Designing a nanobody against MraZ

A tyrosine on a helix near the C-terminus of MraZ, a transcriptional regulator from Rhodobacterales, stands out in this binding site: the starting nanobody's CDR2 and CDR3 loops meet around it.

Target sequence: MTREFFGDAHNKVDAKGRVSIPASYRRVLQAGDPEWKEGLNPNLVIVYGDKSRNFLECFTMEAIAEVQAKIRKKPRGSKQRRALQRLYNGNAYPTSVDETGRLVLPKKLIEKIGLDGIAYFIANGDTFEIWNPETYEQEEYGDLEADDDFDPNADPSIYLDGDEEE

Starting binder: QLQLVESGGGLVQPGGSLRLSCEASGFTFDDSYMAWYRQAPGKQRELVAFILLGGIAFYADSVKGRFTISRDNAKNTVYLQMNSLRPEDTAIYYCAKIRLSLSSIRATYWGKGTPVTVSS

Predicted structure:
């Protein structure tokens, strides 16, 4: 049974890039890590993307494996497959959460999303996101015209399902 | 101030073609993923196509092979070339700026739309 992330939090980021994650998130990372056992730190993958992305998308090991499987269904060598692999393999940072519930964010990622002492965590199903809090508010405010007639988010699988090149 | 202005819609016969344009202003176009959505009468708005920063495009199955999304960063413009049009393509077509994650494709801003009618 796949566990999902719930809730949000604001947590301080120290000078070394360390930040606590919500306590329940660590248990979800454990449940989603096939190699986890007592005494080990749970693994995750942080997808930071390209210039368009102003947030970090954090995957359990099982969730990222599902993404990779979908990308591999696209024809080998296709432009679509290469673009997705760049975004989700190349622009990704594997790491773990330590025994005290802290994540260490590399300086490059802190600078990319503009963290300034506070990180905002929000659950998004089988992933969670890390934002600069001010950036998050600005992007939510920018949605004013988008929503009332918009149905549930387009299922990403419509573009991740395999296209056969032959 | 963010603006997305669509143009190029109209009335066309089945089998015909149209090219929609969307001029963007008020944000860094080169750093934005762009999309076209459509909303037929009485239906919910649906994603038609989107395009990444490097120009790689993705399409809904219903338009694959018939529609082409493209972008011209020098002109801050995204296009939708629609070929082999069918009556079921009749809709208001909206340009959108989107945020993309694996869990969602979310329009963060919409244009006002350009109507397309495909009929005899």
């Amino acid at each position: 049974m796949t566990r999902e992330f719930f809730g949000d939090a604001h947590n301080k980021v120290d000078a070394k890039g360390r930040v606590s994650i919500p306590a329940s998130y660590r248990r979800v990372l454990q449940a989603g890590d096939p190699e986890w056992k007592e005494g080990l730190n749970p693994n995750l993958v942080i997808v930071y993307g390209d210039k368009s992305r102003n947030f970090l998308e954090c995957f359990t090991m099982e969730a990222i494996a599902e993404v990779q499987a979908k990308i591999r269904k696209k024809p080998r060598g296709s432009k679509q497959r290469r673009a997705l692999q760049r975004l989700y393999n190349g622009n990704a940072y594997p790491t773990s959460v330590d025994e005290t519930g802290r994540l260490v964010l590399p300086k490059k990622l802190i600078e990319k999303i503009g963290l300034d002492g506070i990180a905002y965590f929000i659950a998004n199903g089988d992933t969670f996101e890390i934002w600069n809090p001010e950036t998050y508010e600005q992007e939510e405010y920018g949605d004013l015209e988008a929503d009332d007639d918009f149905d549930p988010n387009a299922d990403p699988s419509i573009y991740l399902d395999g296209d056969e090149e032959e | 101030q963010l603006q997305l202005v669509e143009s190029g819609g109209g009335l066309v016969q089945p089998g015909g073609s149209l090219r929609l344009s969307c001029e963007a202003s008020g944000f860094t176009f080169d750093d934005s993923y762009m999309a076209w959505y459509r909303q037929a009468p009485g239906k919910q708005r649906e994603l038609v196509a989107f395009i990444l920063l490097g120009g790689i495009a993705f399409y809904a199955d219903s338009v694959k092979g018939r529609f082409t999304i493209s972008r011209d960063n020098a002109k801050n413009t995204v296009y939708l070339q629609m070929n082999s049009l069918r009556p079921e393509d009749t809709a208001i077509y909206y340009c959108a700026k989107i945020r993309l994650s694996l869990s969602s494709i979310r329009a963060t801003y919409w244009g006002k739309g350009t109507p397309v009618t495909v009929s005899s």

Every structure and every verdict on binding here comes from computation, not experiment. Residues are numbered sequentially along each chain, without an antibody numbering scheme.

That target tyrosine, Tyr159, is surrounded by binder Phe50, Phe58, Leu100 and Ile105. Binder Leu102 sits among target Phe59, Val67, Tyr88 and Leu160, while binder Arg99 and Arg106 pair with an acidic helix carrying target Glu139, Glu140 and Asp143. Each candidate makes replacements in the best binder so far, called the template, and is compared with it.

1. Does the binder bind the target better with phenylalanine 58 to valine and isoleucine 105 to tryptophan? Prediction: No, far worse. In the template, binder Phe58 in CDR2 lies against target Gln80, Leu84 and Tyr159, and Ile105 in CDR3 meets the same tyrosine. The candidate has no reliable bound structure, so a gap at 58 or crowding at 105 is only a guess.

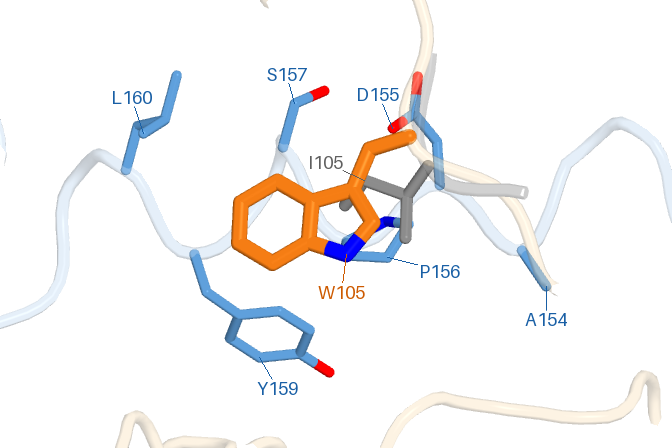
Isoleucine 105 to tryptophan, with the old side chain gray, the new one orange and target residues, including Pro156 and Tyr159, blue. Here and below, any dashes link polar atoms that lie close in one sampled model; a bond that most other predictions lack is treated as absent in the text.

2. How do isoleucine 56 to tyrosine, arginine 99 to valine and arginine 106 to tyrosine alter the interaction? Prediction: It is greatly diminished. Binder Ile56 rests on target Lys79, Gln80 and Ala83, and the CDR3 arginines form salt bridges to the acidic helix. Removing their charges is a plausible cause, but no dependable complex emerges to support it.

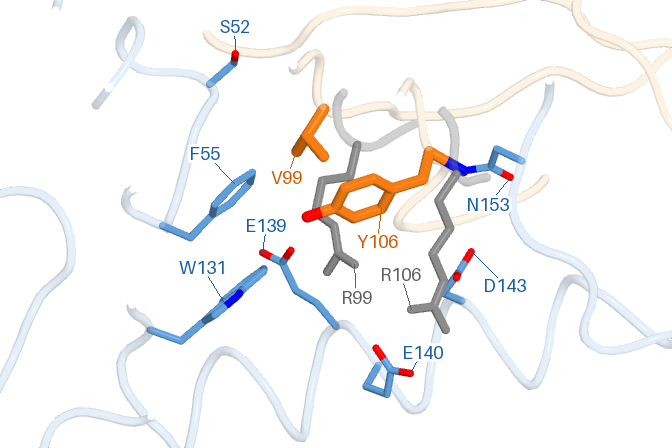
Arginine 99 to valine and arginine 106 to tyrosine, with target Trp131, Glu139, Glu140 and Asp143.

3. Does the candidate with aspartate 31 to arginine and threonine 108 to serine hold on more tightly? Prediction: Seemingly not; its grip stays similar. In CDR1, binder position 31 still leans on target Lys51, trading a hydrogen bond to target Ser52 for one to that lysine's backbone. Position 108 only grazes target Asp143 either way. The charge reversal appears tolerated, but the template is unchanged.

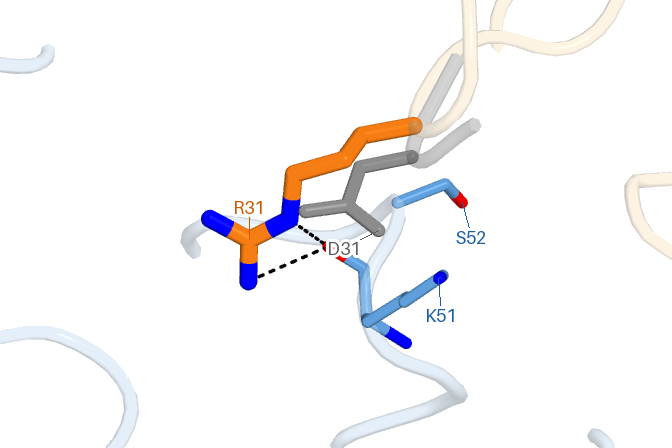
Aspartate 31 to arginine, beside target Lys51 and Ser52.

4. Could leucine 53 to alanine and phenylalanine 58 to lysine give a tighter hold? Prediction: No, a much looser one. Binder Leu53 in CDR2 covers target Asp50 and Ser52. Alanine would shorten that reach, and lysine would bring charge toward the nonpolar target Leu84. Either could matter, as the candidate cannot be placed with confidence.

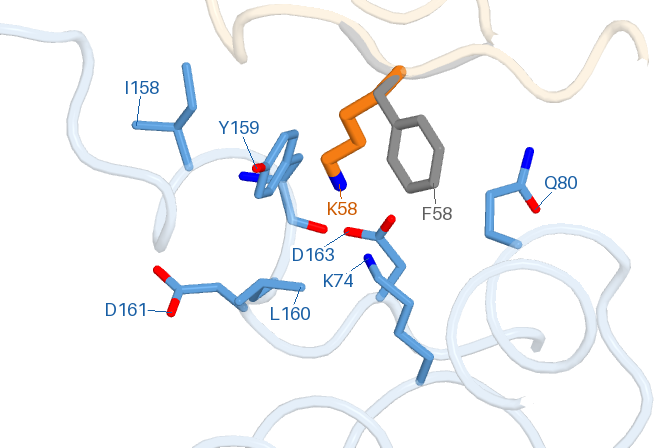
Phenylalanine 58 to lysine, laid onto the template's pose, with target Lys74, Gln80 and Tyr159.

5. Is binding better with tyrosine 33 to threonine and phenylalanine 58 to aspartate? Prediction: No, far worse. Binder Tyr33 in CDR1 hydrogen-bonds to target Asp50 and lies against Ser52 in the same loop. Losing its ring along with that of binder Phe58 probably strips away useful packing, though the new arrangement is uncertain.

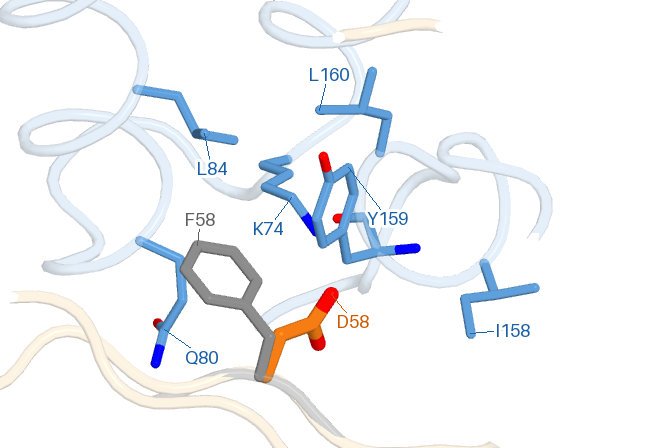
Phenylalanine 58 to aspartate, laid onto the template's pose, with target Gln80, Leu84 and Tyr159.

6. What do leucine 100 to tyrosine and leucine 102 to valine do to the interaction? Prediction: It is enhanced. In CDR3, binder Tyr100 keeps the backbone hydrogen bond to target Arg53 and shifts its packing from target Tyr159 to Tyr88. Binder Val102 stays against target Phe59, Val67 and Tyr88, leaves Leu160, and moves its backbone bond from target Glu57 to Tyr88. The pair may seat the loop better in this nonpolar patch, and both enter the template.

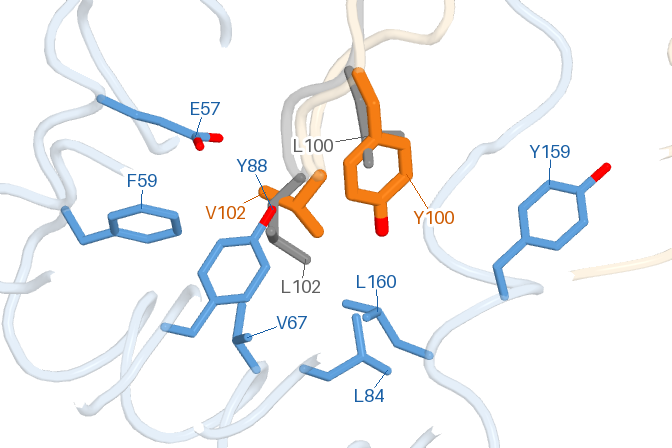
Leucine 100 to tyrosine and leucine 102 to valine, with target Phe59, Val67, Tyr88 and Tyr159.

7. Does the binder grip more tightly with leucine 53 to tyrosine, phenylalanine 58 to tyrosine and tyrosine 59 to phenylalanine? Prediction: Seemingly not; its grip loosens sharply. Binder Tyr59 only brushes target Tyr159, whereas its CDR2 neighbours Leu53 and Phe58 are packed into the interface. Extra bulk at 53 or a hydroxyl at 58 may not fit, but there is no trustworthy structure to inspect.

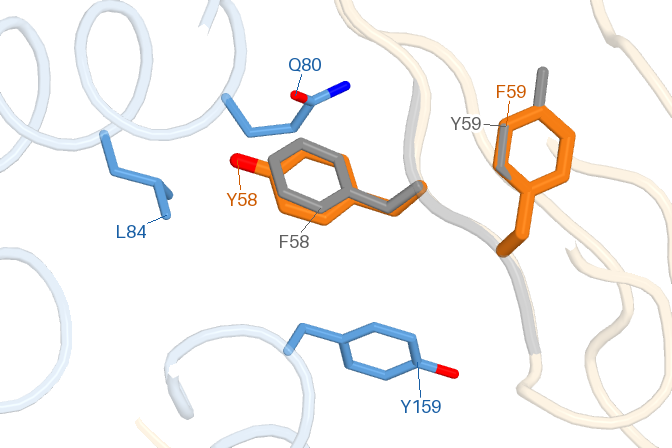
Phenylalanine 58 to tyrosine and tyrosine 59 to phenylalanine, laid onto the template's pose, with target Gln80, Leu84 and Tyr159.

8. Could phenylalanine 50 to glutamine and leucine 52 to isoleucine tighten the hold? Prediction: No, the hold is looser. Binder Phe50 presses on target Tyr159, while glutamine finds no lasting partner. Position 52, also in CDR2, remains at the fringe of target Ala83 and Leu87. The binder shifts, and its Arg99 loses the salt bridge to target Glu139. The missing ring seems the likelier cause, though it is not tested alone.

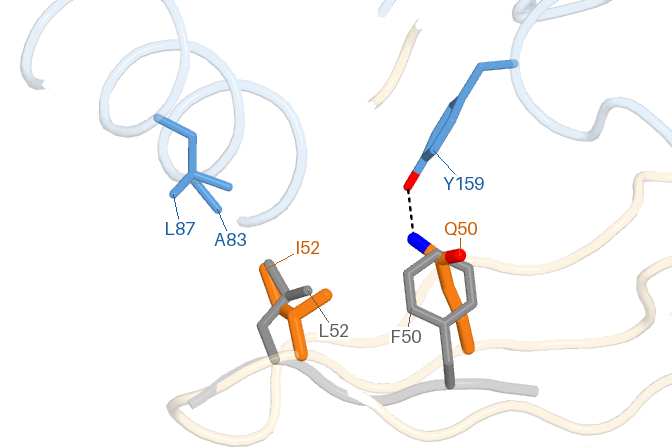
Phenylalanine 50 to glutamine and leucine 52 to isoleucine, with target Ala83, Leu87 and Tyr159.

9. Does the binder bind better with aspartate 31 to asparagine and isoleucine 56 to valine? Prediction: Yes, better. Binder Asn31 stays against target Lys51 but lacks the salt bridge that aspartate makes in the current template. Binder Val56 meets target Lys79, Gln80 and Ala83, just as isoleucine does. The contacts do not explain the gain. Both replacements are carried forward.

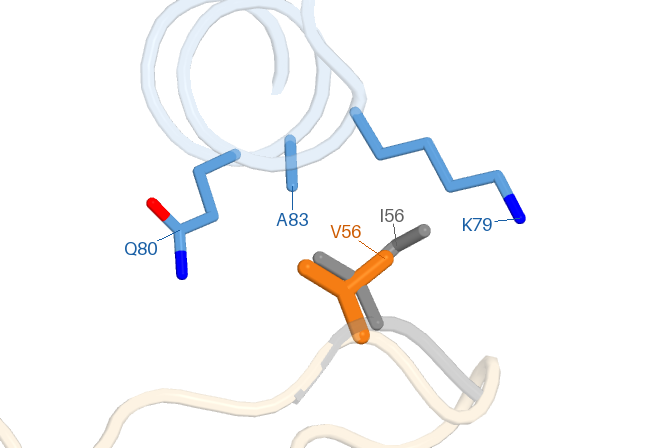
Isoleucine 56 to valine, beside target Lys79, Gln80 and Ala83.

10. How does the interaction respond to tyrosine 33 to methionine, isoleucine 105 to valine and alanine 107 to glycine? Prediction: It is greatly diminished. Methionine cannot reproduce the hydroxyl's hydrogen bonding at target Asp50, and valine offers less surface to target Pro156 and Tyr159. Glycine, at a position hardly in contact, may slacken CDR3. These remain inferences, since no convincing complex is found.

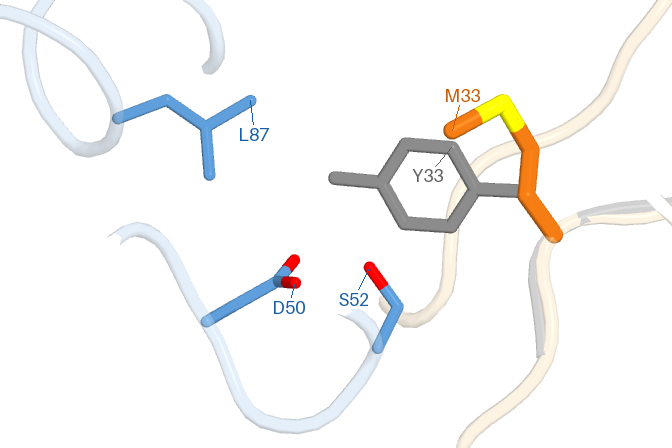
Tyrosine 33 to methionine, laid onto the template's pose, with target Asp50, Ser52 and Leu87.

11. Does the candidate with phenylalanine 58 to methionine, serine 104 to proline and tyrosine 109 to tryptophan hold on more tightly? Prediction: Seemingly not; its grip is far looser. Binder Met58 keeps target Gln80 and Leu84 but misses Tyr159. In CDR3, Pro104 makes no stable contact where serine skims target Pro156, and Trp109 gains packing on target Asp143, Ala146 and Asp147. The binder moves and its Val102 leaves target Phe59, so new contact at the edge apparently cannot offset losses at the centre.

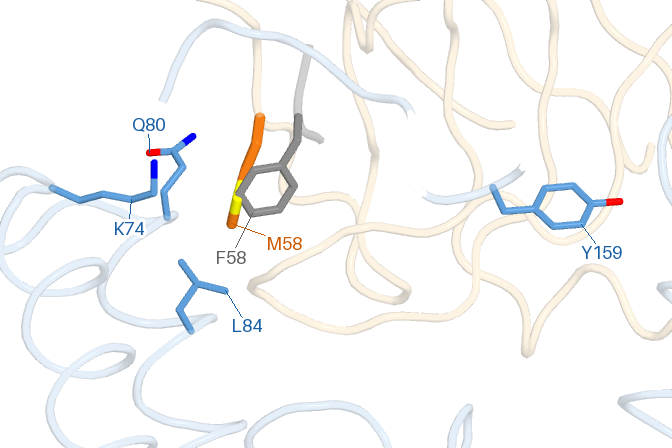
Phenylalanine 58 to methionine, with target Gln80, Leu84 and Tyr159.

12. Could arginine 99 to phenylalanine, valine 102 to tyrosine and alanine 107 to tyrosine give a firmer hold? Prediction: No, a much looser one. Binder Arg99 lies on target Phe55 and Trp131 while pairing with Glu139 and Glu140, a double role that phenylalanine cannot fill. Tyrosine may also be too large for the pocket around binder Val102. The candidate's placement is too uncertain to separate these ideas.

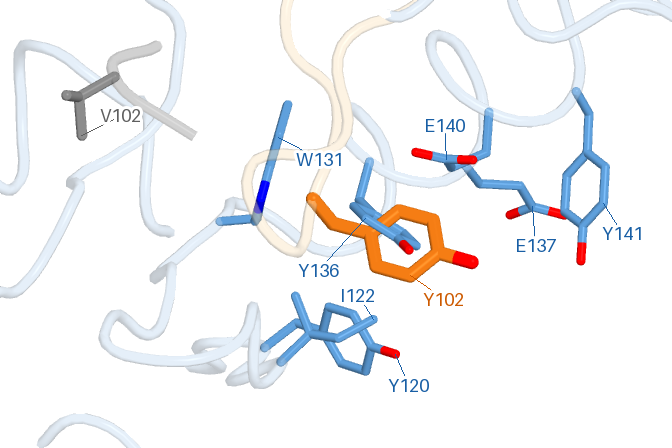
Valine 102 to tyrosine, laid onto the template's pose, with target Ile122, Trp131, Tyr136 and Glu140.

13. Is the target bound better with alanine 57 to glycine and isoleucine 105 to leucine? Prediction: No, about the same. Binder position 57 keeps its hydrogen bond to target Gln80, which uses the backbone and so presumably needs no side chain. Binder Leu105 retains target Pro156 but loses Tyr159 as the pose shifts. Neither replacement is kept.

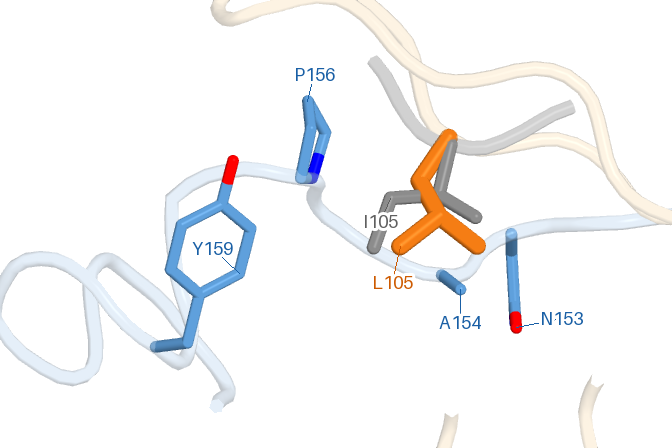
Isoleucine 105 to leucine, with target Ala154, Pro156 and Tyr159.

14. How do asparagine 31 to threonine and phenylalanine 58 to glutamine change the interaction? Prediction: It is severely diminished. No reliable pose shows what becomes of the packing on target Lys51, or on target Gln80, Leu84 and Tyr159. Because binder position 31 has accepted quite different side chains, suspicion falls on the loss of the nonpolar ring at 58.

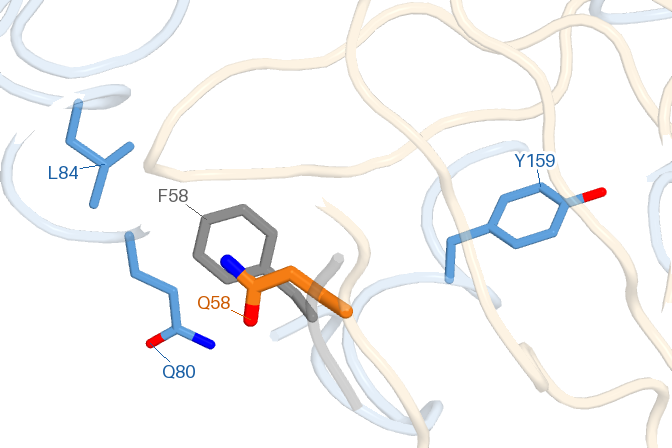
Phenylalanine 58 to glutamine, with target Gln80, Leu84 and Tyr159.

15. Does the binder hold on more tightly with tyrosine 33 to tryptophan, alanine 57 to proline and serine 103 to asparagine? Prediction: Seemingly yes. Binder Trp33 hydrogen-bonds to target Ser52 as well as Asp50, and its larger ring reaches target Leu87. Binder Pro57 preserves the backbone bond to target Gln80 and may stiffen CDR2. Where serine bonds only to target Asn124, binder Asn103 links that residue's backbone and target Asp126. Binder Val102 also swaps target Tyr88 for Glu57. Any of these could help, and all three replacements join the template.

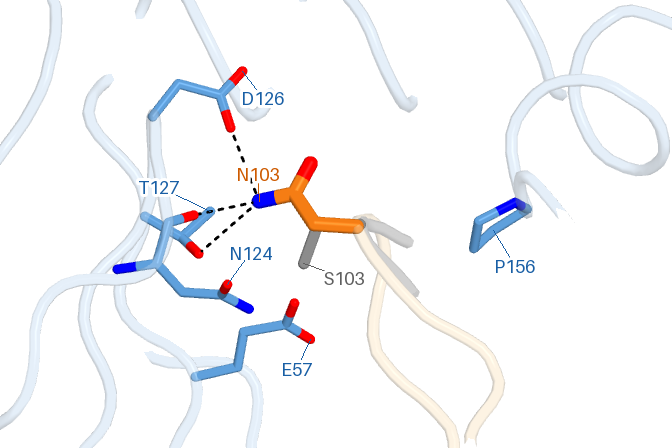
Serine 103 to asparagine, with target Glu57, Asn124 and Asp126.

16. Could valine 102 to leucine and asparagine 103 to serine tighten the hold? Prediction: No, it becomes far looser. Both restore starting residues. Binder Leu102 adds packing on target Tyr88, but Ser103 lacks the bond to target Asp126, and binder Phe58 and Ile105 both part from target Tyr159. This suggests that the Val102 and Asn103 pair helps position the wider interface.

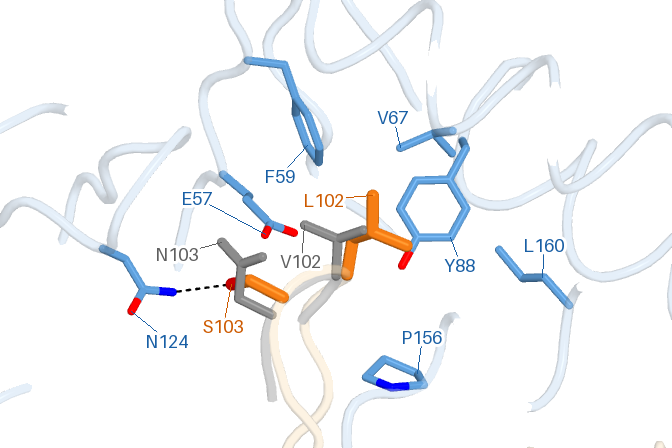
Valine 102 to leucine and asparagine 103 to serine, with target Glu57, Phe59, Tyr88 and Asn124.

17. Is binding better with valine 56 to tyrosine, serine 101 to aspartate and tyrosine 109 to asparagine? Prediction: No, far worse. Binder Ser101 sits near target Glu57 and Glu129, which could repel an aspartate, and a ring at 56 may crowd the target helix at Lys79, Gln80 and Ala83. Binder Tyr109 scarcely meets the target. Without a credible complex, the cause stays open.

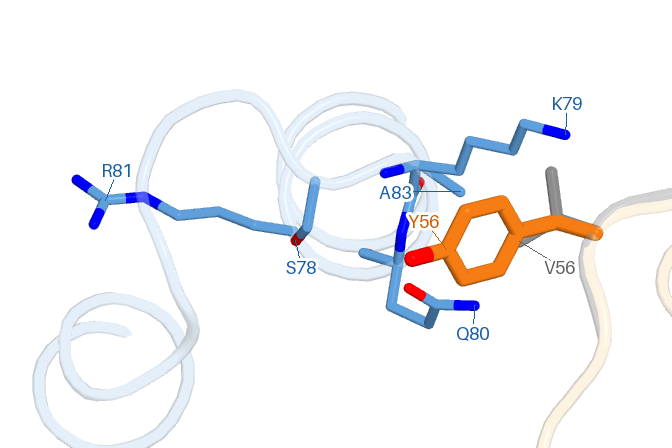
Valine 56 to tyrosine, laid onto the template's pose, with target Lys79, Gln80 and Ala83.

18. What effect do leucine 52 to methionine and valine 102 to asparagine have on the interaction? Prediction: It is diminished. Binder Met52 now rests on target Ala83. Binder Asn102 keeps the backbone bond to target Glu57 but abandons target Phe59 and Val67 for Asp126 and Thr127. The binder shifts, and its Phe58 loses target Tyr159. New polar contacts seem a poor exchange for filling the nonpolar pocket.

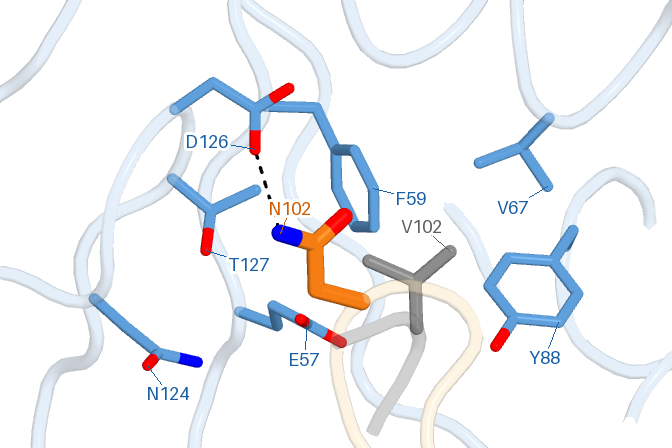
Valine 102 to asparagine, with target Phe59, Val67, Asp126 and Thr127.

The best design overall is candidate 15, predicted to bind far better than the start. It carries aspartate 31 to asparagine, tyrosine 33 to tryptophan, isoleucine 56 to valine, alanine 57 to proline, leucine 100 to tyrosine, leucine 102 to valine and serine 103 to asparagine.

Final binder: QLQLVESGGGLVQPGGSLRLSCEASGFTFDNSWMAWYRQAPGKQRELVAFILLGGVPFYADSVKGRFTISRDNAKNTVYLQMNSLRPEDTAIYYCAKIRYSVNSIRATYWGKGTPVTVSS

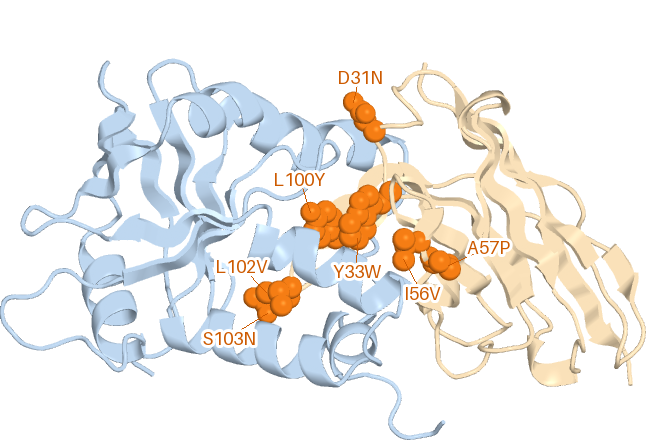
The whole final complex, with the target pale blue, the binder pale orange and side chains that differ from the start as orange spheres.

What does this target want? Replacements always come in groups here, so preferences at single positions are inferred. Around target Tyr159, the predictions favor nonpolar cover from binder Phe50, Phe58 and an isoleucine or leucine at 105. They favor a compact valine at 102 against target Phe59 and Val67, with binder Tyr100 nearby and Asn103 bonding to target Asn124 and Asp126. They also favor arginines at 99 and 106 facing the acidic helix, a hydrogen-bonding aromatic such as tryptophan at 33 beside target Asp50, and a small branched side chain at 56. Binder positions 31 and 57 appear more forgiving.

The predictions disfavor replacing binder Phe58: every candidate that does so fares far worse, even with tyrosine. They also argue against removing the ring at 33 or 50, neutralizing the CDR3 arginines, placing tyrosine at 56 or an acid at 101, and putting a bulky or polar side chain at 102.